The target is brain fatty acid-binding protein, a small intracellular lipid carrier. The site spans one of its helices and the neighbouring loops, and the binder is a 120-residue nanobody.

Target sequence: MVEAFCATWKLTESQNFDEYMKALGVGFATRQVGNVTKPTVIISQEGDRVVIRTQSTFKNTEISFHLGEEFDETTADDRNCKSVVSLDGDKLVHVQKWDGKETNFVREIKDGKMIMTLTFGDVVAVRHYEKA

Starting design: QVQLVESGGGLVQAGGSLRLSCAASGFLFSNSVMGWYRQAPGKQRELVAAIFSDGSTYYADFVEGRFTISRGNAKNTVYLQMNSLSVEDTAVYYCATILFGSGGPLFEYWGQGTQVTVSS

Here is the predicted structure of the unmutated complex.
């Protein structure tokens, strides 16, 4: 099931991402740079571990985890989170928690494309990725 | 303390050129994202160009190849070369930096701005 997500993905479309970043407290200059950055996301599996690398001109991040197991994550916007990534049916669900707050990313495969839905409180952003 | 000081603005006729400078101090210049932003009266501030720590660049669509952002590491200075200026480029131009702290939070710092006025 996680194998469907294992590929190199390039951002092609983004909706409401500025409002998502604003809700997280990301500053104006950073949001403008973030709005124009098109990251490459590389998802791979090494045994029982899943590795997600996000590469962009702005910032590179990498996380490595076992599904369902909490791990420490420092995000691109410099939050220090306790995070869990799990499978919920066909969806890859990534929950980040910090300072009593929570955001989540839901990734799903539709027609060979990856759709990522980002939620923080009432704010929902959608980002679309295609295989590179 | 972080300081960003813009210079090089002024009055110029349409079709003319200006070179803006942003002198930076108080931070590790090579580990920063530097950007130029502008704000025309009654308009929202907008990103013009950015230069990343790896030397790659971004330009807004309205630049249309007329502007060039560059970085002078020896002088801790970011430049914006603006050619073929039109009245629509009239604005206050700001430089800003985005800093990645060593184990600390992400910071944004802004200069005071320099006025660019393009006359027809």
């Amino acid at each position: 099931m996680v194998e469907a997500f294992c590929a190199t993905w390039k951002l092609t479309e983004s909706q409401n991402f500025d409002e998502y970043m604003k809700a997280l407290g990301v500053g104006f200059a950073t949001r403008q740079v973030g709005n124009v950055t098109k990251p490459t996301v590389i998802i791979s599996q090494e045994g029982d571990r899943v590795v997600i690398r996000t590469q962009s001109t702005f910032k590179n991040t990498e996380i490595s985890f076992h599904l369902g197991e909490e791990f420490d994550e420092t995000t691109a916007d410099d939050r220090n989170c306790k995070s869990v990534v799990s499978l919920d049916g066909d969806k890859l669900v990534h929950v980040q928690k910090w300072d009593g707050k929570e955001t989540n990313f839901v990734r799903e495969i539709k027609d060979g494309k990856m759709i990522m839905t980002l939620t923080f409180g009432d704010v929902v952003a959608v980002r679309h990725y295609e295989k590179a | 303390q972080v300081q960003l000081v813009e210079s090089g603005g002024g009055l110029v006729q349409a079709g003319g050129s200006l070179r803006l400078s942003c002198a930076a101090s108080g931070f590790l210049f090579s580990n920063s994202v530097m950007g130029w932003y502008r704000q025309a009266p009654g308009k929202q501030r907008e990103l013009v160009a950015a230069i990343f720590s790896d030397g790659s660049t971004y330009y807004a669509d309205f630049v249309e190849g007329r502007f060039t952002i560059s970085r002078g590491n020896a002088k801790n200075t970011v430049y914006l070369q603006m050619n073929s200026l039109s009245v629509e480029d009239t604005a206050v131009y700001y430089c800003a930096t985005i800093l990645f702290g060593s184990g600390g939070p992400l910071f944004e710092y802004w200069g005071q701005g320099t006025q660019v006025t393009v006359s027809s």

Numbering is sequential along each chain, with no antibody scheme. The structures and all effects on binding come from computation rather than experiment.

On the target, G27 leads into a helix presenting F28, A29, T30, Q32, V33 and V36. One nearby loop carries T57, F58 and K59, and another runs through A76 and D77 into D78. The binder's framework residues Y37, R45, L47 and W110 lie against the helix, while CDR2 and CDR3 reach both helix and loops.

Round 1 makes two swaps in the starting design, G104→H and E108→F. G104 grazes target D78. E108 rests against target G27 and A29 and hydrogen-bonds to the backbone of F28, A29 and T30, as well as to the T30 side chain. In the model, the pair renders the binder far less sticky toward the target. No reliable bound structure emerges. Phenylalanine cannot make the glutamate's hydrogen bonds, a likely cause, though the swaps are not separated.

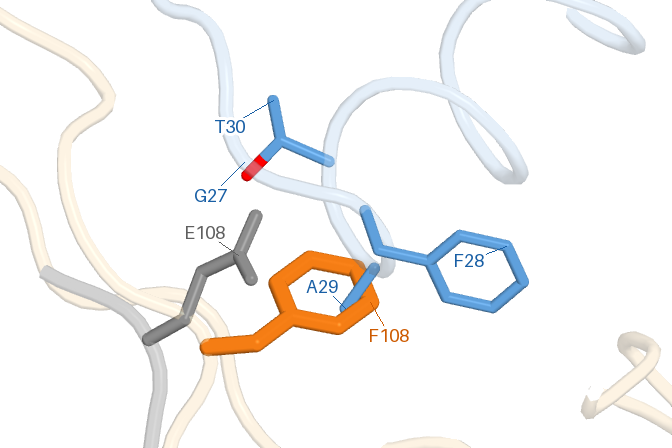
E108→F laid onto the earlier pose near target G27 to T30, with the old side chain gray, the new one orange and target residues blue. Throughout, dashed lines are the polar contacts of just the one model drawn; the text counts only contacts that most of the models share.

Round 2 pairs P105→Q with E108→W. P105 only brushes target D78, while E108 holds the start of the target helix. This variant is predicted to bind far less strongly than the starting design. Its placement is too uncertain to read contacts from. Tryptophan probably cannot replace the glutamate's bonds either, although P105→Q may share the blame.

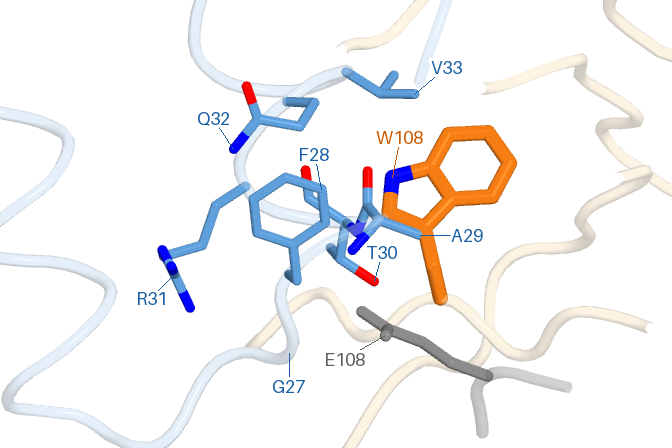
E108→W laid onto the earlier pose, beside target G27 to V33.

Round 3 tries F52→L and F100→S. F52 in CDR2 lies against target V33, T57 and F58, and F100 in CDR3 against target F58 and K59. With both included, the binder is expected to underperform the starting design. L52 keeps only target T57 and S100 hardly reaches K59, though binder P105 now meets target D78. The smaller side chains probably leave the hydrophobic patch around target F58 poorly covered.

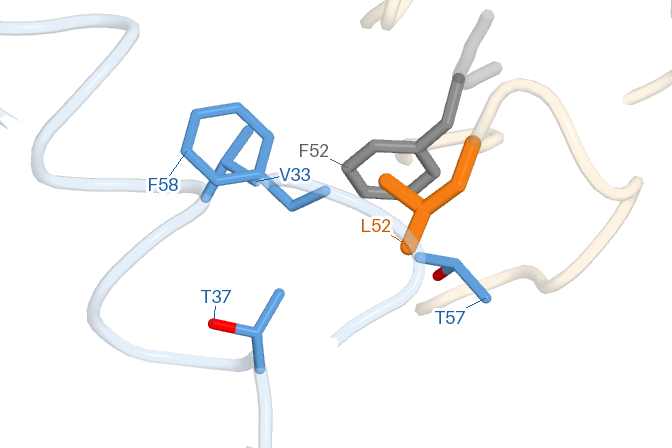
F52→L with target V33, T37, T57 and F58.

Round 4 makes the CDR1 swap V33→I. The binder's V33 just reaches the target's own V33 and F58. When the isoleucine is introduced, predicted binding improves. I33 sits against both target residues, while binder I98 gives up its contact with target F58. The extra carbon plausibly fills a hydrophobic gap. V33→I is carried forward in the best design so far.

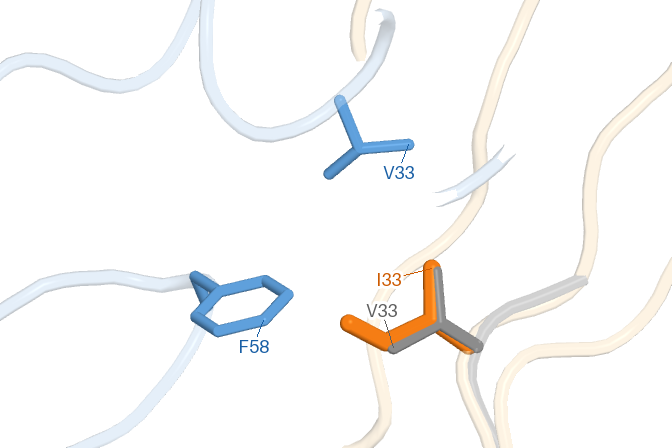
Binder V33→I with target V33 and F58.

Round 5 combines I98→L and F100→M. I98 touches target A29, T30 and V33, and F100 touches target F58 and K59. The swaps leave the modelled binder less sticky than the best design so far. L98 keeps the same partners, but M100 loses target F58, and binder L106 loses a contact it now has with target D77. The missing aromatic ring is a plausible cause, though the altered branching at position 98 could also matter.

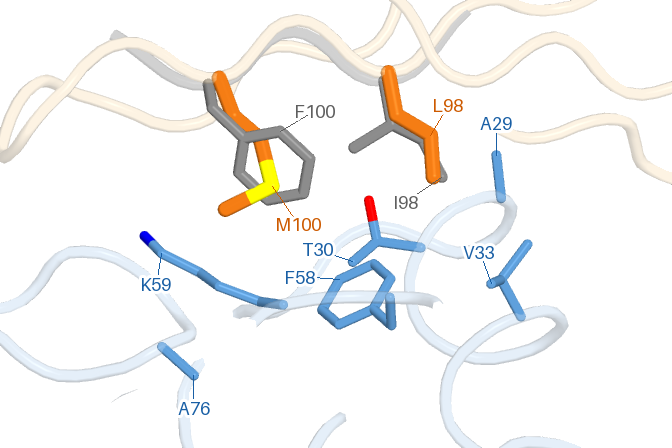
I98→L and F100→M with target A29, T30, V33, F58 and K59.

Round 6 brings F52→Q and G101→K. F52 spans target V33, T57 and F58, and G101 skims target D78. The variant is computed to bind less strongly than the best design so far. Q52 stays on target T57 and F58 and hydrogen-bonds to the T57 backbone, but loses target V33. K101 scarcely engages D78 despite their opposite charges. The new polar bond apparently fails to repay the lost hydrophobic packing.

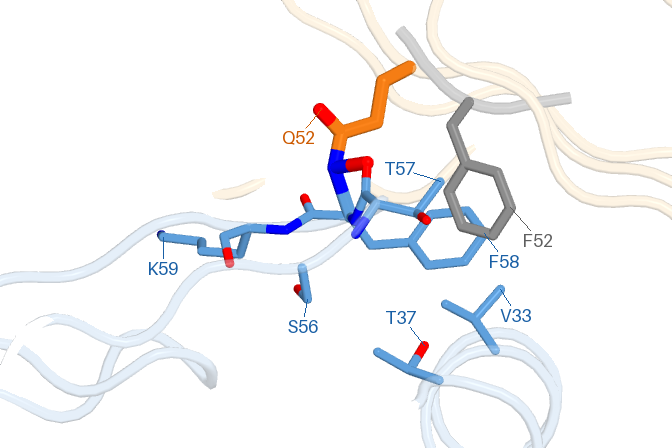
F52→Q with target V33, T57, F58 and their neighbours.

Round 7 tests E108→N alone. E108 lies against target G27, A29 and T30, bonding to the helix's first backbone groups and the T30 side chain. With asparagine in place, the binder is predicted to fall far short of the best design so far. The model settles on no dependable pose. A helix begins with unpaired backbone NH groups that suit a carboxylate, and the shorter, neutral asparagine probably cannot cap them as well.

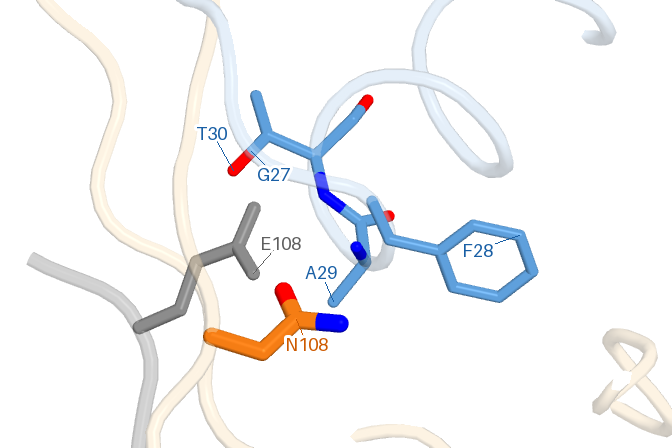
E108→N laid onto the earlier pose, with target G27 to T30.

Round 8 changes CDR2 with S56→T and Y58→A. S56 lightly touches target T57, and Y58 leans on target V36. Once these swaps go in, modelled binding weakens. T56 meets target T57, A58 still reaches V36, and binder Y37 and L47 pick up target F28 and V36 respectively. These contacts do not explain the decline, though alanine presumably buries less surface than tyrosine.

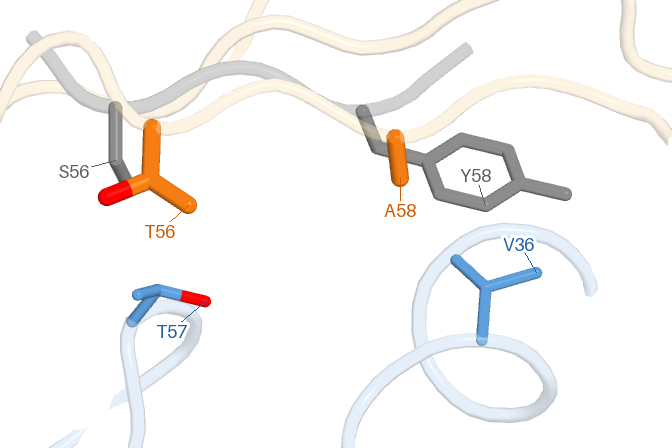
Y58→A and S56→T with target V36 and T57.

Round 9 makes the single swap F100→W, where the phenyl ring rests on target F58 and K59. The larger ring makes the binder less sticky in the prediction. W100 keeps both partners, but binder L106 comes away from target D77. The indole may crowd the neighbouring part of CDR3, which suggests that fit matters here as well as aromatic character.

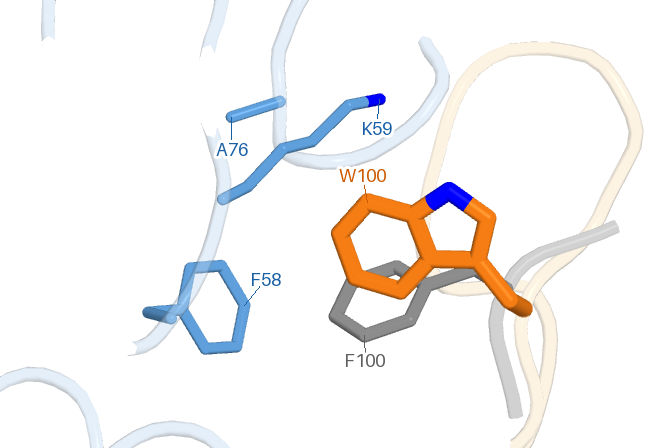
F100→W with target F58, K59 and A76.

Round 10 joins I98→Y with G104→N. I98 sits on target A29, T30 and V33, and G104 is at the fringe of target D78. Predicted binding is far weaker for this variant than for the best design so far. Y98 keeps target T30 and reaches F58 but loses A29 and V33. N104 meets target R79, and binder Y37 gains target F28. Tyrosine may be too bulky to nestle against the helix, though its effect is not isolated.

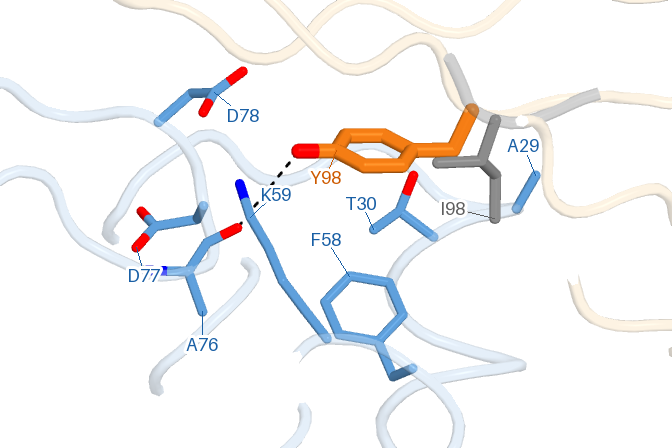
I98→Y with target A29, T30, F58 and nearby residues.

Round 11 tries E108→Q, at the residue that bonds to target F28, A29 and T30. As long as glutamine is there, the binder is expected to trail the best design so far by a wide margin. No trustworthy complex is obtained. Glutamine has nearly the same size and reach as glutamate, so the charged carboxylate itself appears to be what the start of the helix needs.

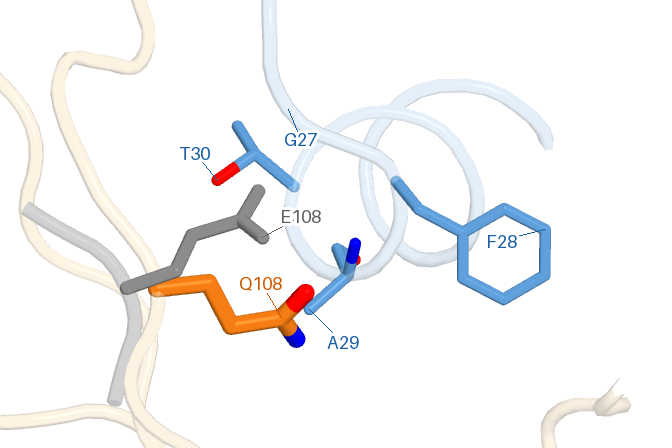
E108→Q laid onto the earlier pose, with target G27 to T30.

Round 12 applies A96→G and I98→E. A96 grazes target A29, and I98 covers target A29, T30 and V33. When both are introduced, computed binding weakens greatly. The pose shifts, and G96 has no stable contact. E98 lies on target G27 and A29 and bonds to T30 and the backbone of F28 and A29. Binder I33 loses target F58, while binder Y37 loses target Q32 and its bond to A29, despite gains elsewhere along the helix. The new glutamate may compete for E108's site and pull the binder out of position.

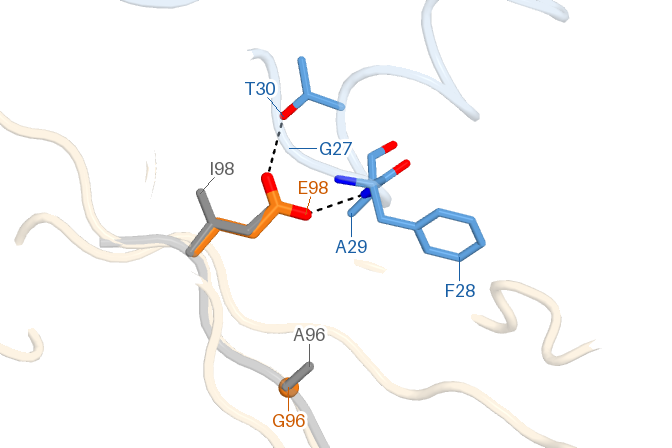
I98→E and A96→G near target G27 to T30, with the old binder laid onto the new pose.

Round 13 pairs G104→K with L106→A. G104 brushes target D78, and L106 rests on target D77. The variant is predicted to bind more strongly than the best design so far. K104 forms a backbone-to-backbone hydrogen bond with target D78, and A106 forms one with D77. This suggests a better-seated CDR3 loop. Lysine's charge may also suit the acidic patch, although no salt bridge is seen. Both swaps are kept, their separate contributions unknown.

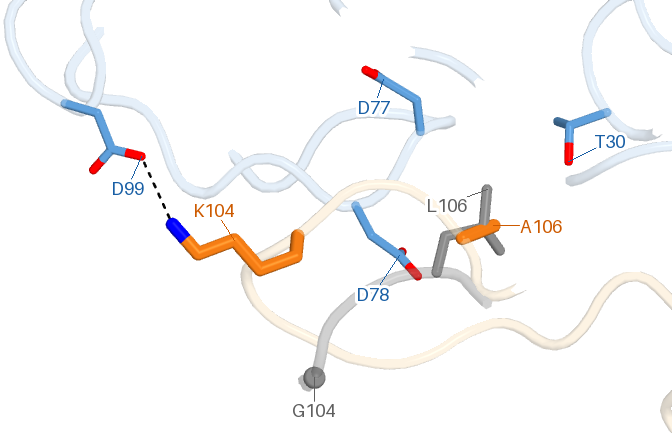
L106→A and G104→K with target T30, D77, D78 and D99.

Round 14 makes P105→G and A106→I. P105 skirts target G25, D77 and D78, and A106 has its backbone bond to D77. With these included, the binder is expected to outbind the best design so far. I106 trades that bond for packing against target T30, F58 and D77, and the backbones of binder G103, K104 and G105 hydrogen-bond to target D78. Glycine likely helps the loop wrap around the aspartate, being flexible and having the NH that proline lacks, while isoleucine adds buried surface. The pair is carried forward together.

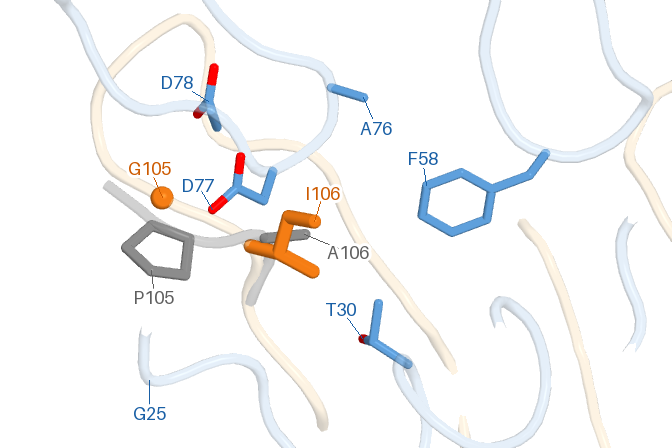
A106→I and P105→G with target G25, T30, F58, D77 and D78.

Round 15 tests I106→V, where the isoleucine touches target T30, F58 and D77. The swap leaves the modelled binder about as sticky as before. V106 retains target T30 and D77 but no longer reaches F58, so that particular contact seems to add little. The best design so far keeps I106.

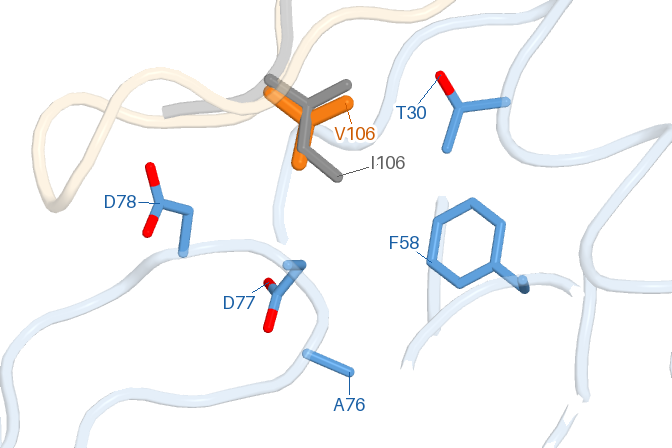
I106→V with target T30, F58, A76, D77 and D78.

Round 16 tries Y58→N, replacing the ring that lies on target V36. This variant is computed to bind less strongly than the best design so far. N58 still touches target V36 and adds a hydrogen bond to its backbone, and binder L47 also reaches V36. The contacts alone do not account for the loss. As with alanine in round 8, a small side chain may fail to replace the ring's broad surface.

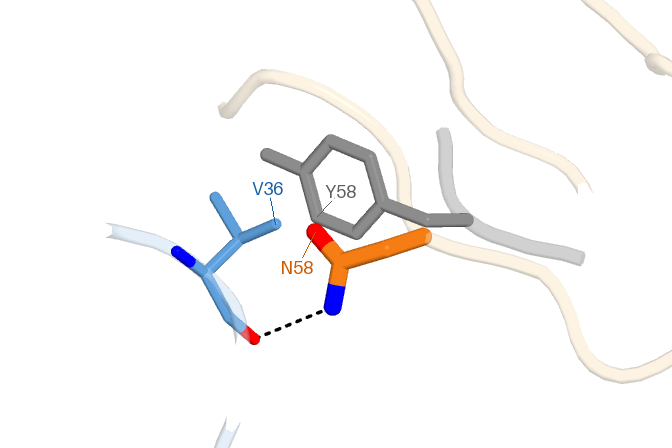
Y58→N with target V36.

The best design overall comes from round 14. It carries V33→I, G104→K, P105→G and L106→I, and is predicted to bind far better than the starting design, with a confidently modelled interface.

Final design: QVQLVESGGGLVQAGGSLRLSCAASGFLFSNSIMGWYRQAPGKQRELVAAIFSDGSTYYADFVEGRFTISRGNAKNTVYLQMNSLSVEDTAVYYCATILFGSGKGIFEYWGQGTQVTVSS

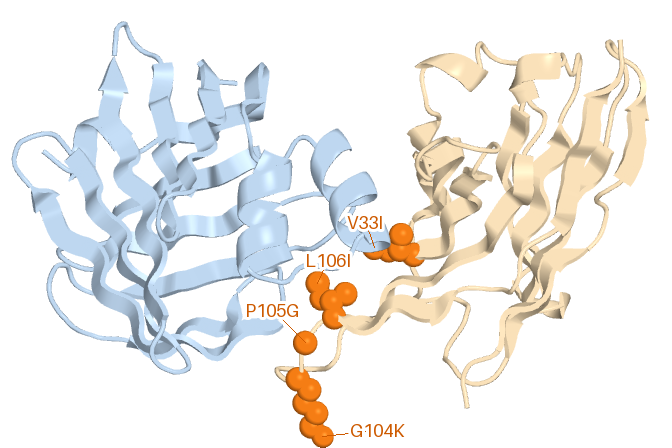
The whole final complex, with the target pale blue, the binder pale orange and the side chains that differ from the start as orange spheres.

The predictions favor, above all, a glutamate at binder position 108 to cap the target helix at F28, A29 and T30. Every replacement tried, even glutamine, comes with a large predicted loss. Binder Y37, R45, L47 and W110 support the same helix, but are never varied.

Around target V33, V36 and F58, the predictions favor closely fitted hydrophobic side chains on the binder: isoleucine at 33 and 98, phenylalanine at 52 and 100, and tyrosine at 58. The evidence for 52 and 98 comes only from paired swaps. Smaller or more polar replacements for the rings are best avoided, even when they add a hydrogen bond, as are tryptophan at 100 and bulk or charge at 98.

At target D77 and D78, the favored arrangement is a glycine-rich CDR3 loop, including K104 and G105, whose backbone from 101 to 105 hydrogen-bonds to D78. It is followed by isoleucine or valine at binder position 106, resting against target T30 and D77.